# Fitting a nanobody to a crystallin domain

The target is a beta/gamma crystallin 'Greek key' domain-containing protein from Bacillales: MIYNHLGYDLDVRASVNTFYEHINGDGHKYTLLSGESQEYVGDWWNDRISSVRVGPKTLVILFEHRGFKGRIKYLENLGDTPQLFNIHQGWSNDKISSIVTYRLC

The starting binder is a 119-residue nanobody: QVQLQESGGGLVQAGGSLRLSCAASGYTFSFVLRAWYRQAPGKEREFVAAISRDGNTEYADSVKGRFTISRDNAKNTVYLQMNSLKPEDTAVYYCAALTIYRSRPQRYWGQGTQVTVSS

Predicted complex (target, then binder):
């Protein structure tokens, strides 16, 4: 096997998840590959995330506080294309401080 | 390294109740999240309920108000109390646990327990 850069293509194993400042995928953005997590999203992004485009076959878990604490919200995309979730309503509006992403398959 | 074992499944009539248990054993661990999923024949596994390290819970809309997730940290066990059961709740129920080490999540699954709800 050639390097496993051969057996572990990031696009195949870790779908891209995009986190947006505004609803509907607007504003500033950054990405995590499925399988990455953030114990803290950083000072600028803390309490600023308003929508998330979840990659294919990916679970994103949003936490209210840093360290994977506080209230949680499950964003699950079982499909084959990215799916946008607006999180501006309910407790999660501008309250997200830590994130887990996990490839479902 | 980590093993999860569900128990408490069975046959129950609609409107009835069951309590599932999921005991964790194996290497020393600190779970970020414990969860229940279910899978009916021919369908994809779906989320049911989760409980975070500090006790916060989340539920699928289809079970809110009927199911309750809880835990006993001394026994390293999570529970799913299922009330007002409906035939559509029939599925194999799986528990899951999530650990994170150096930003890398690892999810562990139990082998599942069958829940059958008859009319």
């Amino acid at each position: 096997m050639i390097y496993n850069h051969l057996g572990y293509d990031l696009d195949v194993r870790a779908s891209v998840n995009t986190f947006y400042e505004h609803i509907n995928g607007d504003g500033h953005k950054y990405t995590l590959l499925s399988g990455e997590s953030q114990e803290y999203v950083g000072d600028w992004w803390n309490d600023r995330i308003s929508s998330v485009r979840v990659g294919p076959k990916t679970l994103v878990i949003l936490f209210e506080h840093r360290g994977f604490k506080g209230r949680i919200k499950y964003l699950e995309n079982l499909g084959d294309t990215p799916q946008l979730f607006n999180i501006h309503q309910g407790w999660s509006n501008d309250k997200i401080s830590s994130i887990v992403t996990y490839r479902l398959c | 390294q980590v093993q999860l074992q569900e128990s408490g499944g069975g046959l129950v009539q609609a409107g009835g109740s069951l309590r599932l248990s999921c005991a964790a054993s194996g290497y020393t661990f600190s779970f970020v999240l414990r969860a229940w999923y279910r899978q009916a024949p021919g369908k994809e596994r779906e989320f049911v309920a989760a409980i975070s390290r500090d006790g916060n819970t989340e539920y699928a809309d289809s079970v809110k108000g009927r199911f309750t997730i809880s835990r006993d940290n001394a026994k390293n066990t999570v529970y799913l109390q299922m009330n007002s059961l409906k035939p559509e709740d029939t599925a194999v129920y799986y528990c899951a646990a999530l650990t994170i080490y150096r930003s890398r999540p690892q999810r562990y699954w139990g082998q599942g327990t069958q829940v059958t709800v008859s009319s």

The site spans target strands bearing S37, I72, Y74, V100 and Y102, together with a loop that includes F68, K69, G70 and R71. Numbering is sequential along each chain, and residues belong to the binder unless marked as the target's. All structures and changes in binding described here are predictions, not measurements. Each variant is built on and compared with the working design, the best one so far.

## CDR2 and the CDR3 backbone

Q: N56 in CDR2 lies against target G70 and R71 and hydrogen-bonds to the G70 backbone. Is the N56G variant expected to keep, gain or lose binding?

A: It is likely to gain binding, and becomes the working design. Glycine only grazes target G70, R71 and I72. Meanwhile, L33 meets target I72, S52 bonds to the target G70 backbone, and V32 leaves target F63. Removing the side chain may let CDR2 settle more comfortably.

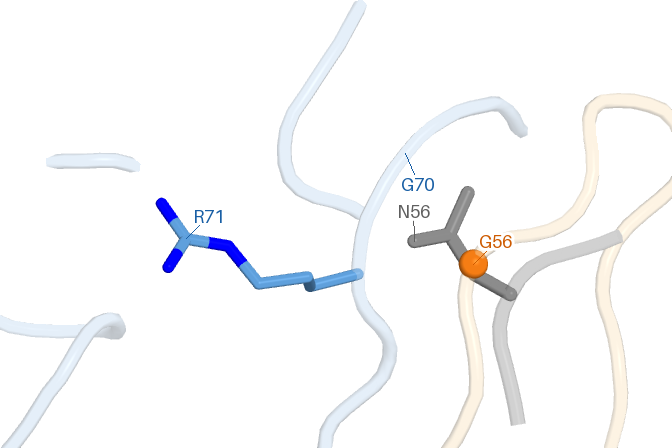
N56G beside target G70 and R71, with the old side chain in gray, the new residue in orange and the target in blue. Each close-up shows one of several predicted models, with close polar atoms joined by dashes; the description keeps to bonds found in a majority of the models.

Q: S103 in CDR3 hydrogen-bonds through its backbone to target S37. Determine whether S103R is predicted to retain, exceed or fall short of the working design's binding.

A: It is predicted to retain it, and the working design stays unchanged. Arginine makes the same backbone bond, which probably depends little on the side chain.

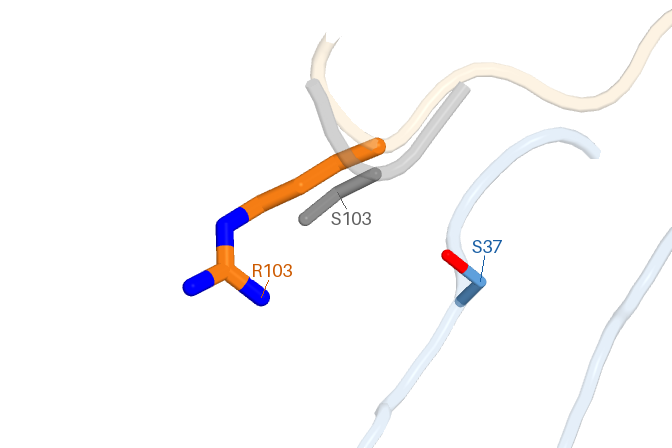
S103R beside target S37.

Q: G56 lightly brushes target G70, R71 and I72. Is G56Q predicted to strengthen or weaken binding?

A: It is predicted to weaken it, so glycine stays. Glutamine rests against target G70 and R71, and V32 regains target F63. This resembles the earlier asparagine arrangement, suggesting that a side chain here adds contact at the expense of overall fit.

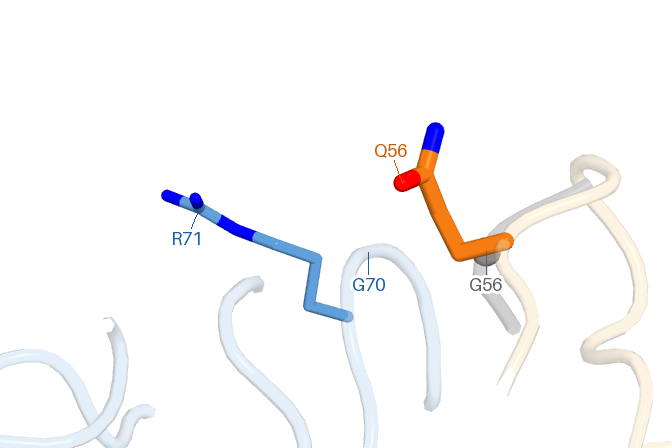
G56Q beside target G70 and R71.

Q: S52 touches target F63 and bonds to the target G70 backbone. In CDR3, Q106 grazes target Y102 and R107 rests against it. Should we expect S52I, Q106W and R107F together to keep, gain or lose binding?

A: A large loss is predicted, and none is kept. I52 contacts target K69 and G70 without the hydrogen bond, W106 reaches target G7 and Y8, and F107 meets target L59, I61 and Y102. R53 loses its contact with target K69. The bulky hydrophobic groups may disturb the fit, but their effects cannot be separated.

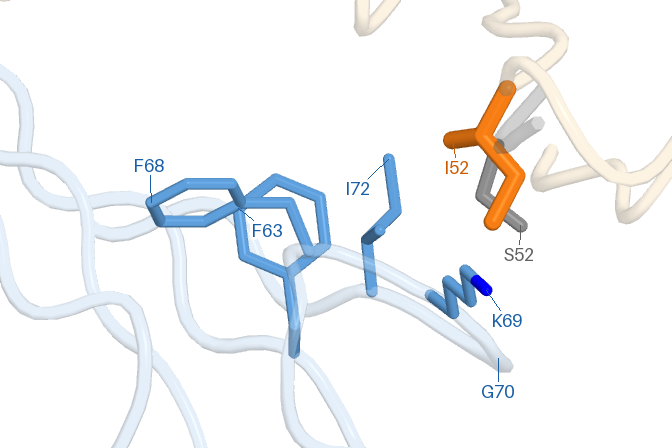
S52I among target F63, F68, K69, G70 and I72.

## The acidic residues of CDR2 and the proline of CDR3

Q: D54 lies against target K69 and bonds to the target G70 backbone. Does the predicted binding of D54E match, exceed or fall short of the working design's?

A: It falls short, so aspartate stays. Glutamate keeps both interactions, while R53 trades its contact with target K69 for a bond to the target G67 backbone. Since the charge is unchanged, the extra length probably shifts the loop unfavorably.

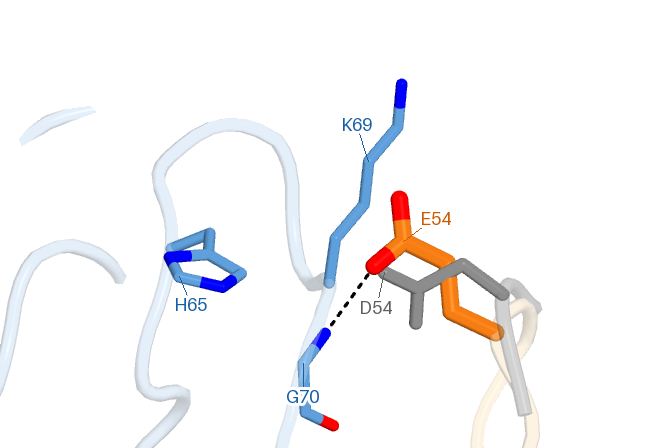
D54E near target H65, K69 and G70.

Q: P105 nestles against target G35, V100 and Y102. Is P105Y predicted to strengthen or weaken binding?

A: It is predicted to weaken it greatly, and proline stays. Tyrosine finds no lasting contact. R53, L98 and S103 also lose their interactions with target K69, V100 and S37, respectively. Proline's compact ring likely fits this patch while holding CDR3 in shape.

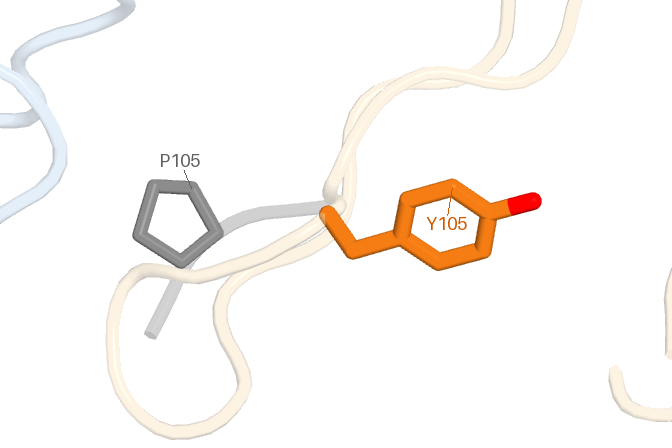
P105Y, with the old binder laid onto the new pose.

Q: E58 rests against target I72. Is E58Y expected to keep, gain or lose binding?

A: It is likely to lose binding, and is set aside. Tyrosine touches both target I72 and Y74, while R53 leaves target K69 and bonds to the target G67 backbone. An aromatic ring seems suited to these neighbors, and the contacts do not clearly explain the loss.

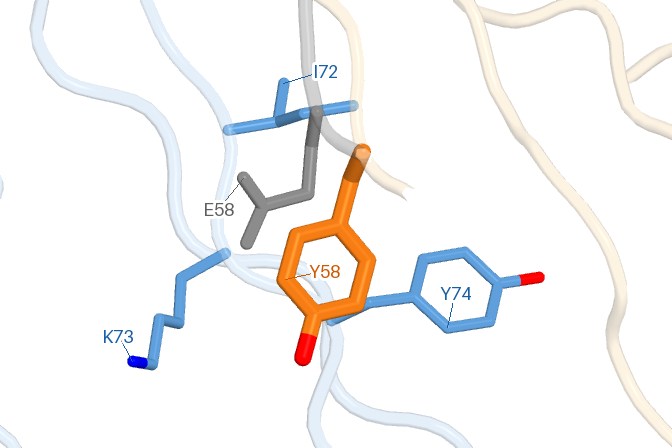
E58Y beside target I72, K73 and Y74.

Q: D54 still contacts target K69 and the G70 backbone. Determine whether D54K is predicted to retain, exceed or fall short of the working design's binding.

A: It is predicted to fall far short, so D54 remains. The complex cannot be modelled reliably, leaving the new contacts unknown. Repulsion from target K69 is plausible; taken with D54E, this suggests that both negative charge and short reach matter.

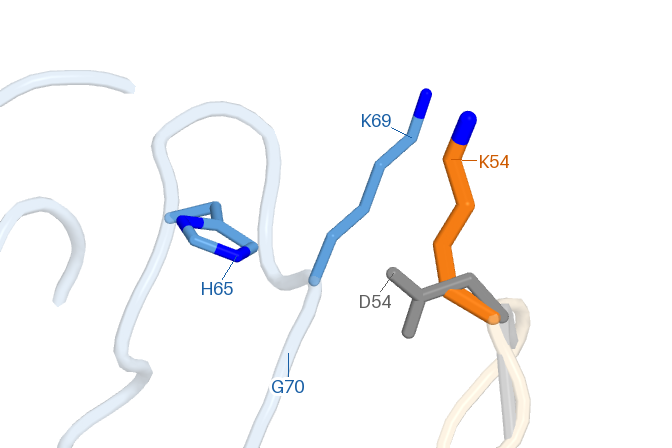
D54K laid onto the earlier design's pose, near target H65, K69 and G70.

## CDR1 and the span of CDR3

Q: F31 in CDR1 has no stable target contact, I100 touches target F68 and V100, and the S103 backbone bonds to target S37. Are F31I, I100N and S103G together predicted to strengthen or weaken binding?

A: They are predicted to strengthen it, and all three enter the working design. N100 hydrogen-bonds to target S37 while still touching target F68. G103 skims target G35 and S37, and I31 has no regular partner.

Elsewhere, L33 gains target I61, L98 moves from target V100 to Y102, and the T99 backbone bonds to that tyrosine. R53 and R107 lose their packing against target K69 and Y102, respectively. A polar partner for target S37 and a more flexible loop may help, though no single mutation can be credited.

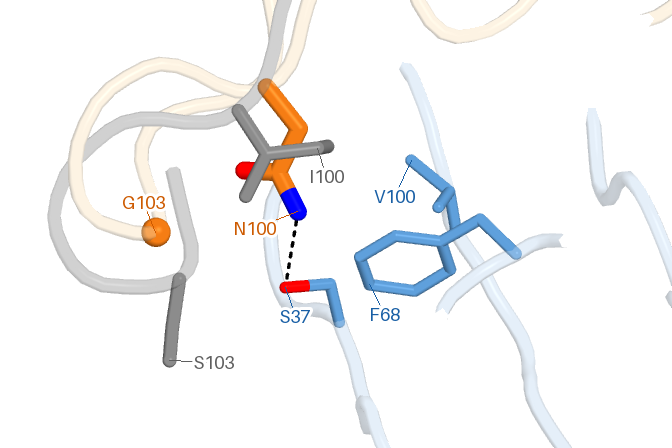
I100N and S103G near target S37, F68 and V100.

Q: R107 now only brushes target L59, Y74, E76, Y102 and L104. Would you expect R107D to keep, gain or lose binding?

A: It is likely to lose a great deal, so arginine stays. Aspartate makes no persistent contact. It may be too short to reach this surface and may be repelled by target E76. Light contacts do not necessarily make a residue dispensable.

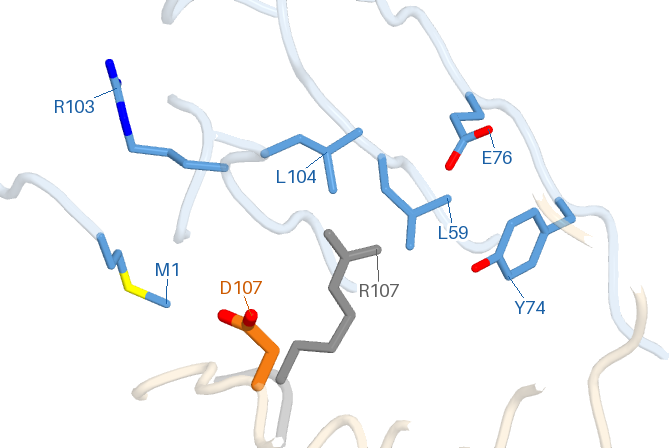
R107D with target L59, Y74, E76, R103 and L104.

Q: Y101 has no lasting contact with the target. Does the predicted binding of Y101P match, exceed or fall short of the working design's?

A: It roughly matches it, and the mutation is not carried forward. Proline also lacks a steady partner, although R107 regains target Y102. The position probably tolerates the change because neither side chain engages the target.

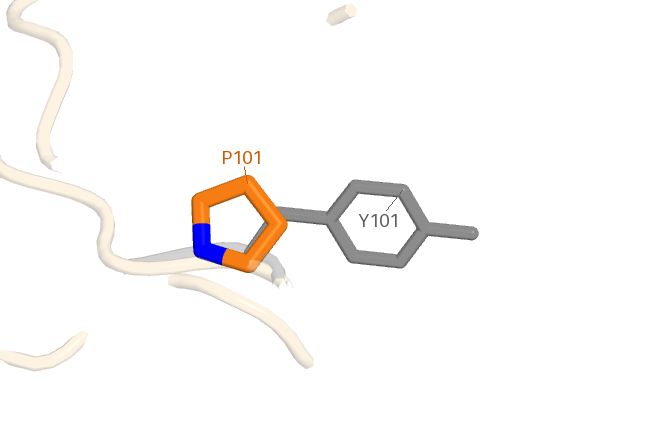
Y101P in the binder's CDR3.

## The CDR2 strands and their neighbors

Q: S52 hydrogen-bonds to the target G70 backbone. Is S52G predicted to strengthen or weaken binding?

A: It is predicted to strengthen it, and S52G joins the working design. Glycine gives up the bond and has no stable contact, while R107 settles against target Y102. Extra room or backbone freedom may be worth more here than the hydrogen bond.

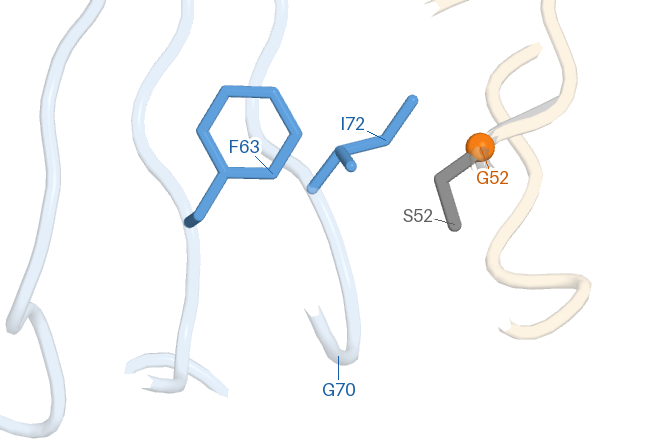
S52G near target F63, G70 and I72.

Q: A50 and T57 graze target I72, and Q106 grazes target Y102. Is the variant combining A50W, T57W and Q106M expected to keep, gain or lose binding?

A: It is expected to lose heavily, and is set aside. W50 presses against target L59, Y74 and E76, W57 has no steady partner, and M106 still only grazes target Y102. L33 gains target Y74, but framework residues Y37 and F47 lose their hydrogen bond and packing to it, and E58 leaves target I72. W50 may crowd out these partners, although it is not tested alone.

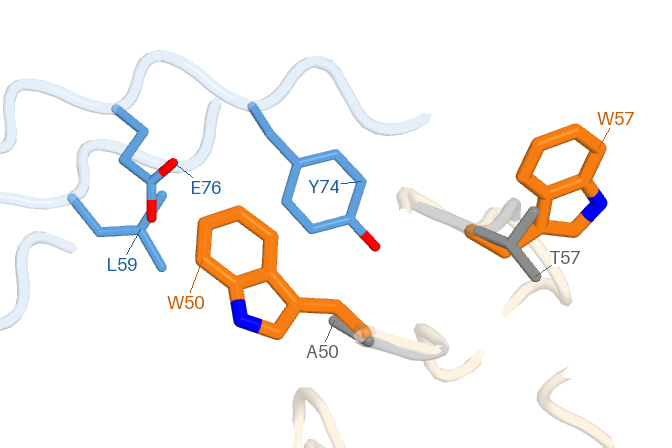
A50W and T57W with target L59, Y74 and E76, the old binder laid onto the new pose.

## Around target S37, Y102 and G70

Q: N100 bonds to target S37 and touches target F68, P105 sits against target G35, V100 and Y102, and Q106 skims that tyrosine. Determine whether N100F, P105Q and Q106V together are predicted to retain, exceed or fall short of the working design's binding.

A: They are predicted to fall far short, and none is kept. F100 contacts target S37, E39 and F68 without a hydrogen bond, and V106 skims target Y102. Q105 touches target G35 and bonds to target S37 and the G35 and T101 backbones, but loses the packing against target V100 and Y102. As with P105Y, losing proline may be costly, though the other mutations could contribute.

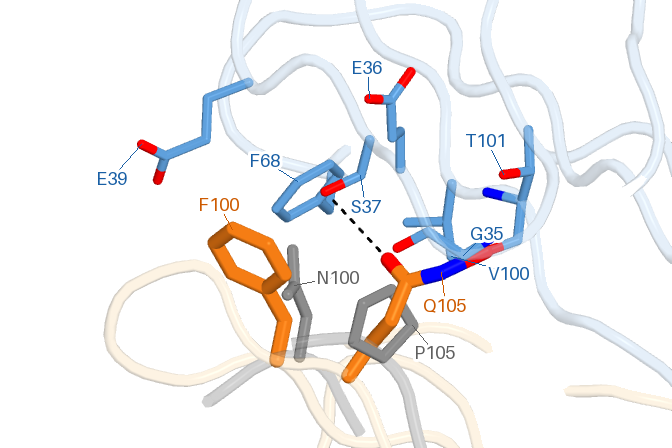
P105Q and N100F among target G35, S37, E39, F68, V100 and T101.

Q: R107 now lies against target Y102 and L104. Is R107P predicted to strengthen or weaken binding?

A: It is predicted to weaken it sharply, so R107 remains. Proline keeps only target Y102, while L98 and T99 lose their interactions with that ring and L33 leaves target I72. Like aspartate, proline lacks arginine's reach and positive charge, and its rigidity may also distort CDR3.

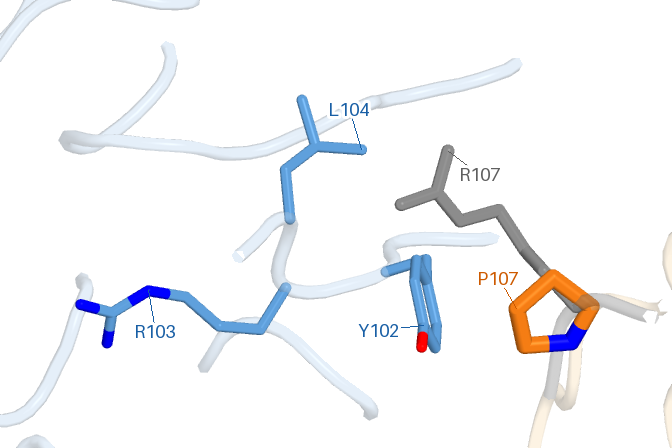
R107P beside target Y102, R103 and L104.

Q: G56 makes only glancing contact with target G70, R71 and I72. Should we expect G56T to keep, gain or lose binding?

A: It is likely to lose binding, so glycine stays. Threonine lies against target G70 and R71. Y37 packs against target Y74, L98 replaces L33 at target I61, and R107 trades target Y102 for a salt bridge with target E76. Asparagine, glutamine and threonine all trail glycine, suggesting that this spot needs space or flexibility.

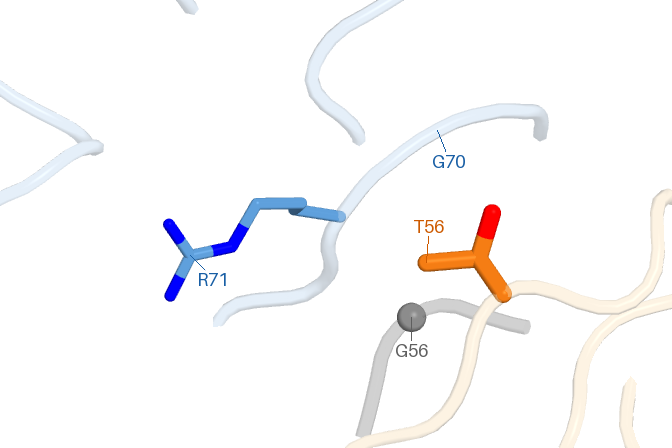
G56T beside target G70 and R71.

Q: L98 rests against target Y102. Does the predicted binding of L98F match, exceed or fall short of the working design's?

A: It falls short, and leucine stays. Phenylalanine reaches target L59 and I61 as well as Y102, but R107 loses its contact with that tyrosine. The larger ring may crowd a patch shared by several CDR3 residues.

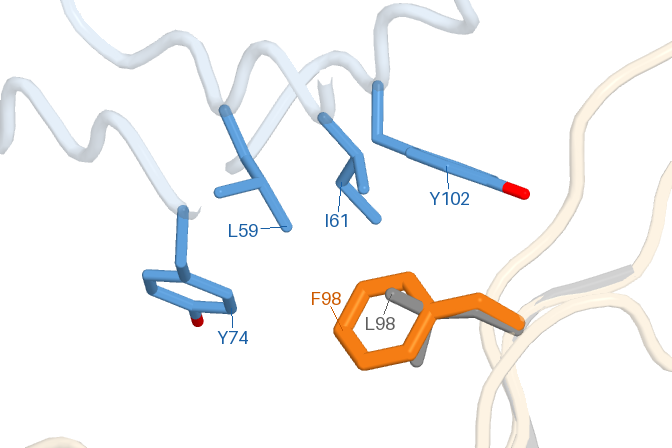
L98F among target L59, I61, Y74 and Y102.

## The whole interface

The best design carries F31I, S52G, N56G, I100N and S103G, and is predicted to bind far better than the start, with a confidently modelled interface: QVQLQESGGGLVQAGGSLRLSCAASGYTFSIVLRAWYRQAPGKEREFVAAIGRDGGTEYADSVKGRFTISRDNAKNTVYLQMNSLKPEDTAVYYCAALTNYRGRPQRYWGQGTQVTVSS

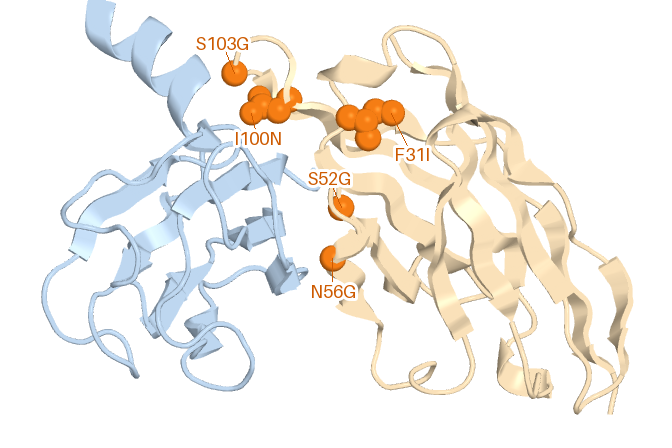
The final complex, with the target in pale blue, the binder in pale orange and the side chains that differ from the start as orange spheres.

Along the target's F68 to R71 loop, the predictions favor a short, acidic D54 beside target K69 and glycines at binder positions 52 and 56, with V32 against target F68. On the neighboring strands, the favored arrangement places L33 against target I61 and I72, and Y37, F47 and E58 around target Y74.

In CDR3, they favor compact P105, medium-sized hydrophobic L98 and long, positive R107 around target Y102, which also bonds to the T99 backbone. A polar N100 facing target S37 is favored in combination with I31 and G103, while binder positions 101 and 103 appear tolerant.

The predictions argue against lengthening D54 or reversing its charge, replacing P105 or R107, and adding large aromatic side chains around target Y74 and Y102. On this surface, extra contacts often come with weaker predicted binding, so each mutation is best judged by its effect on the whole interface.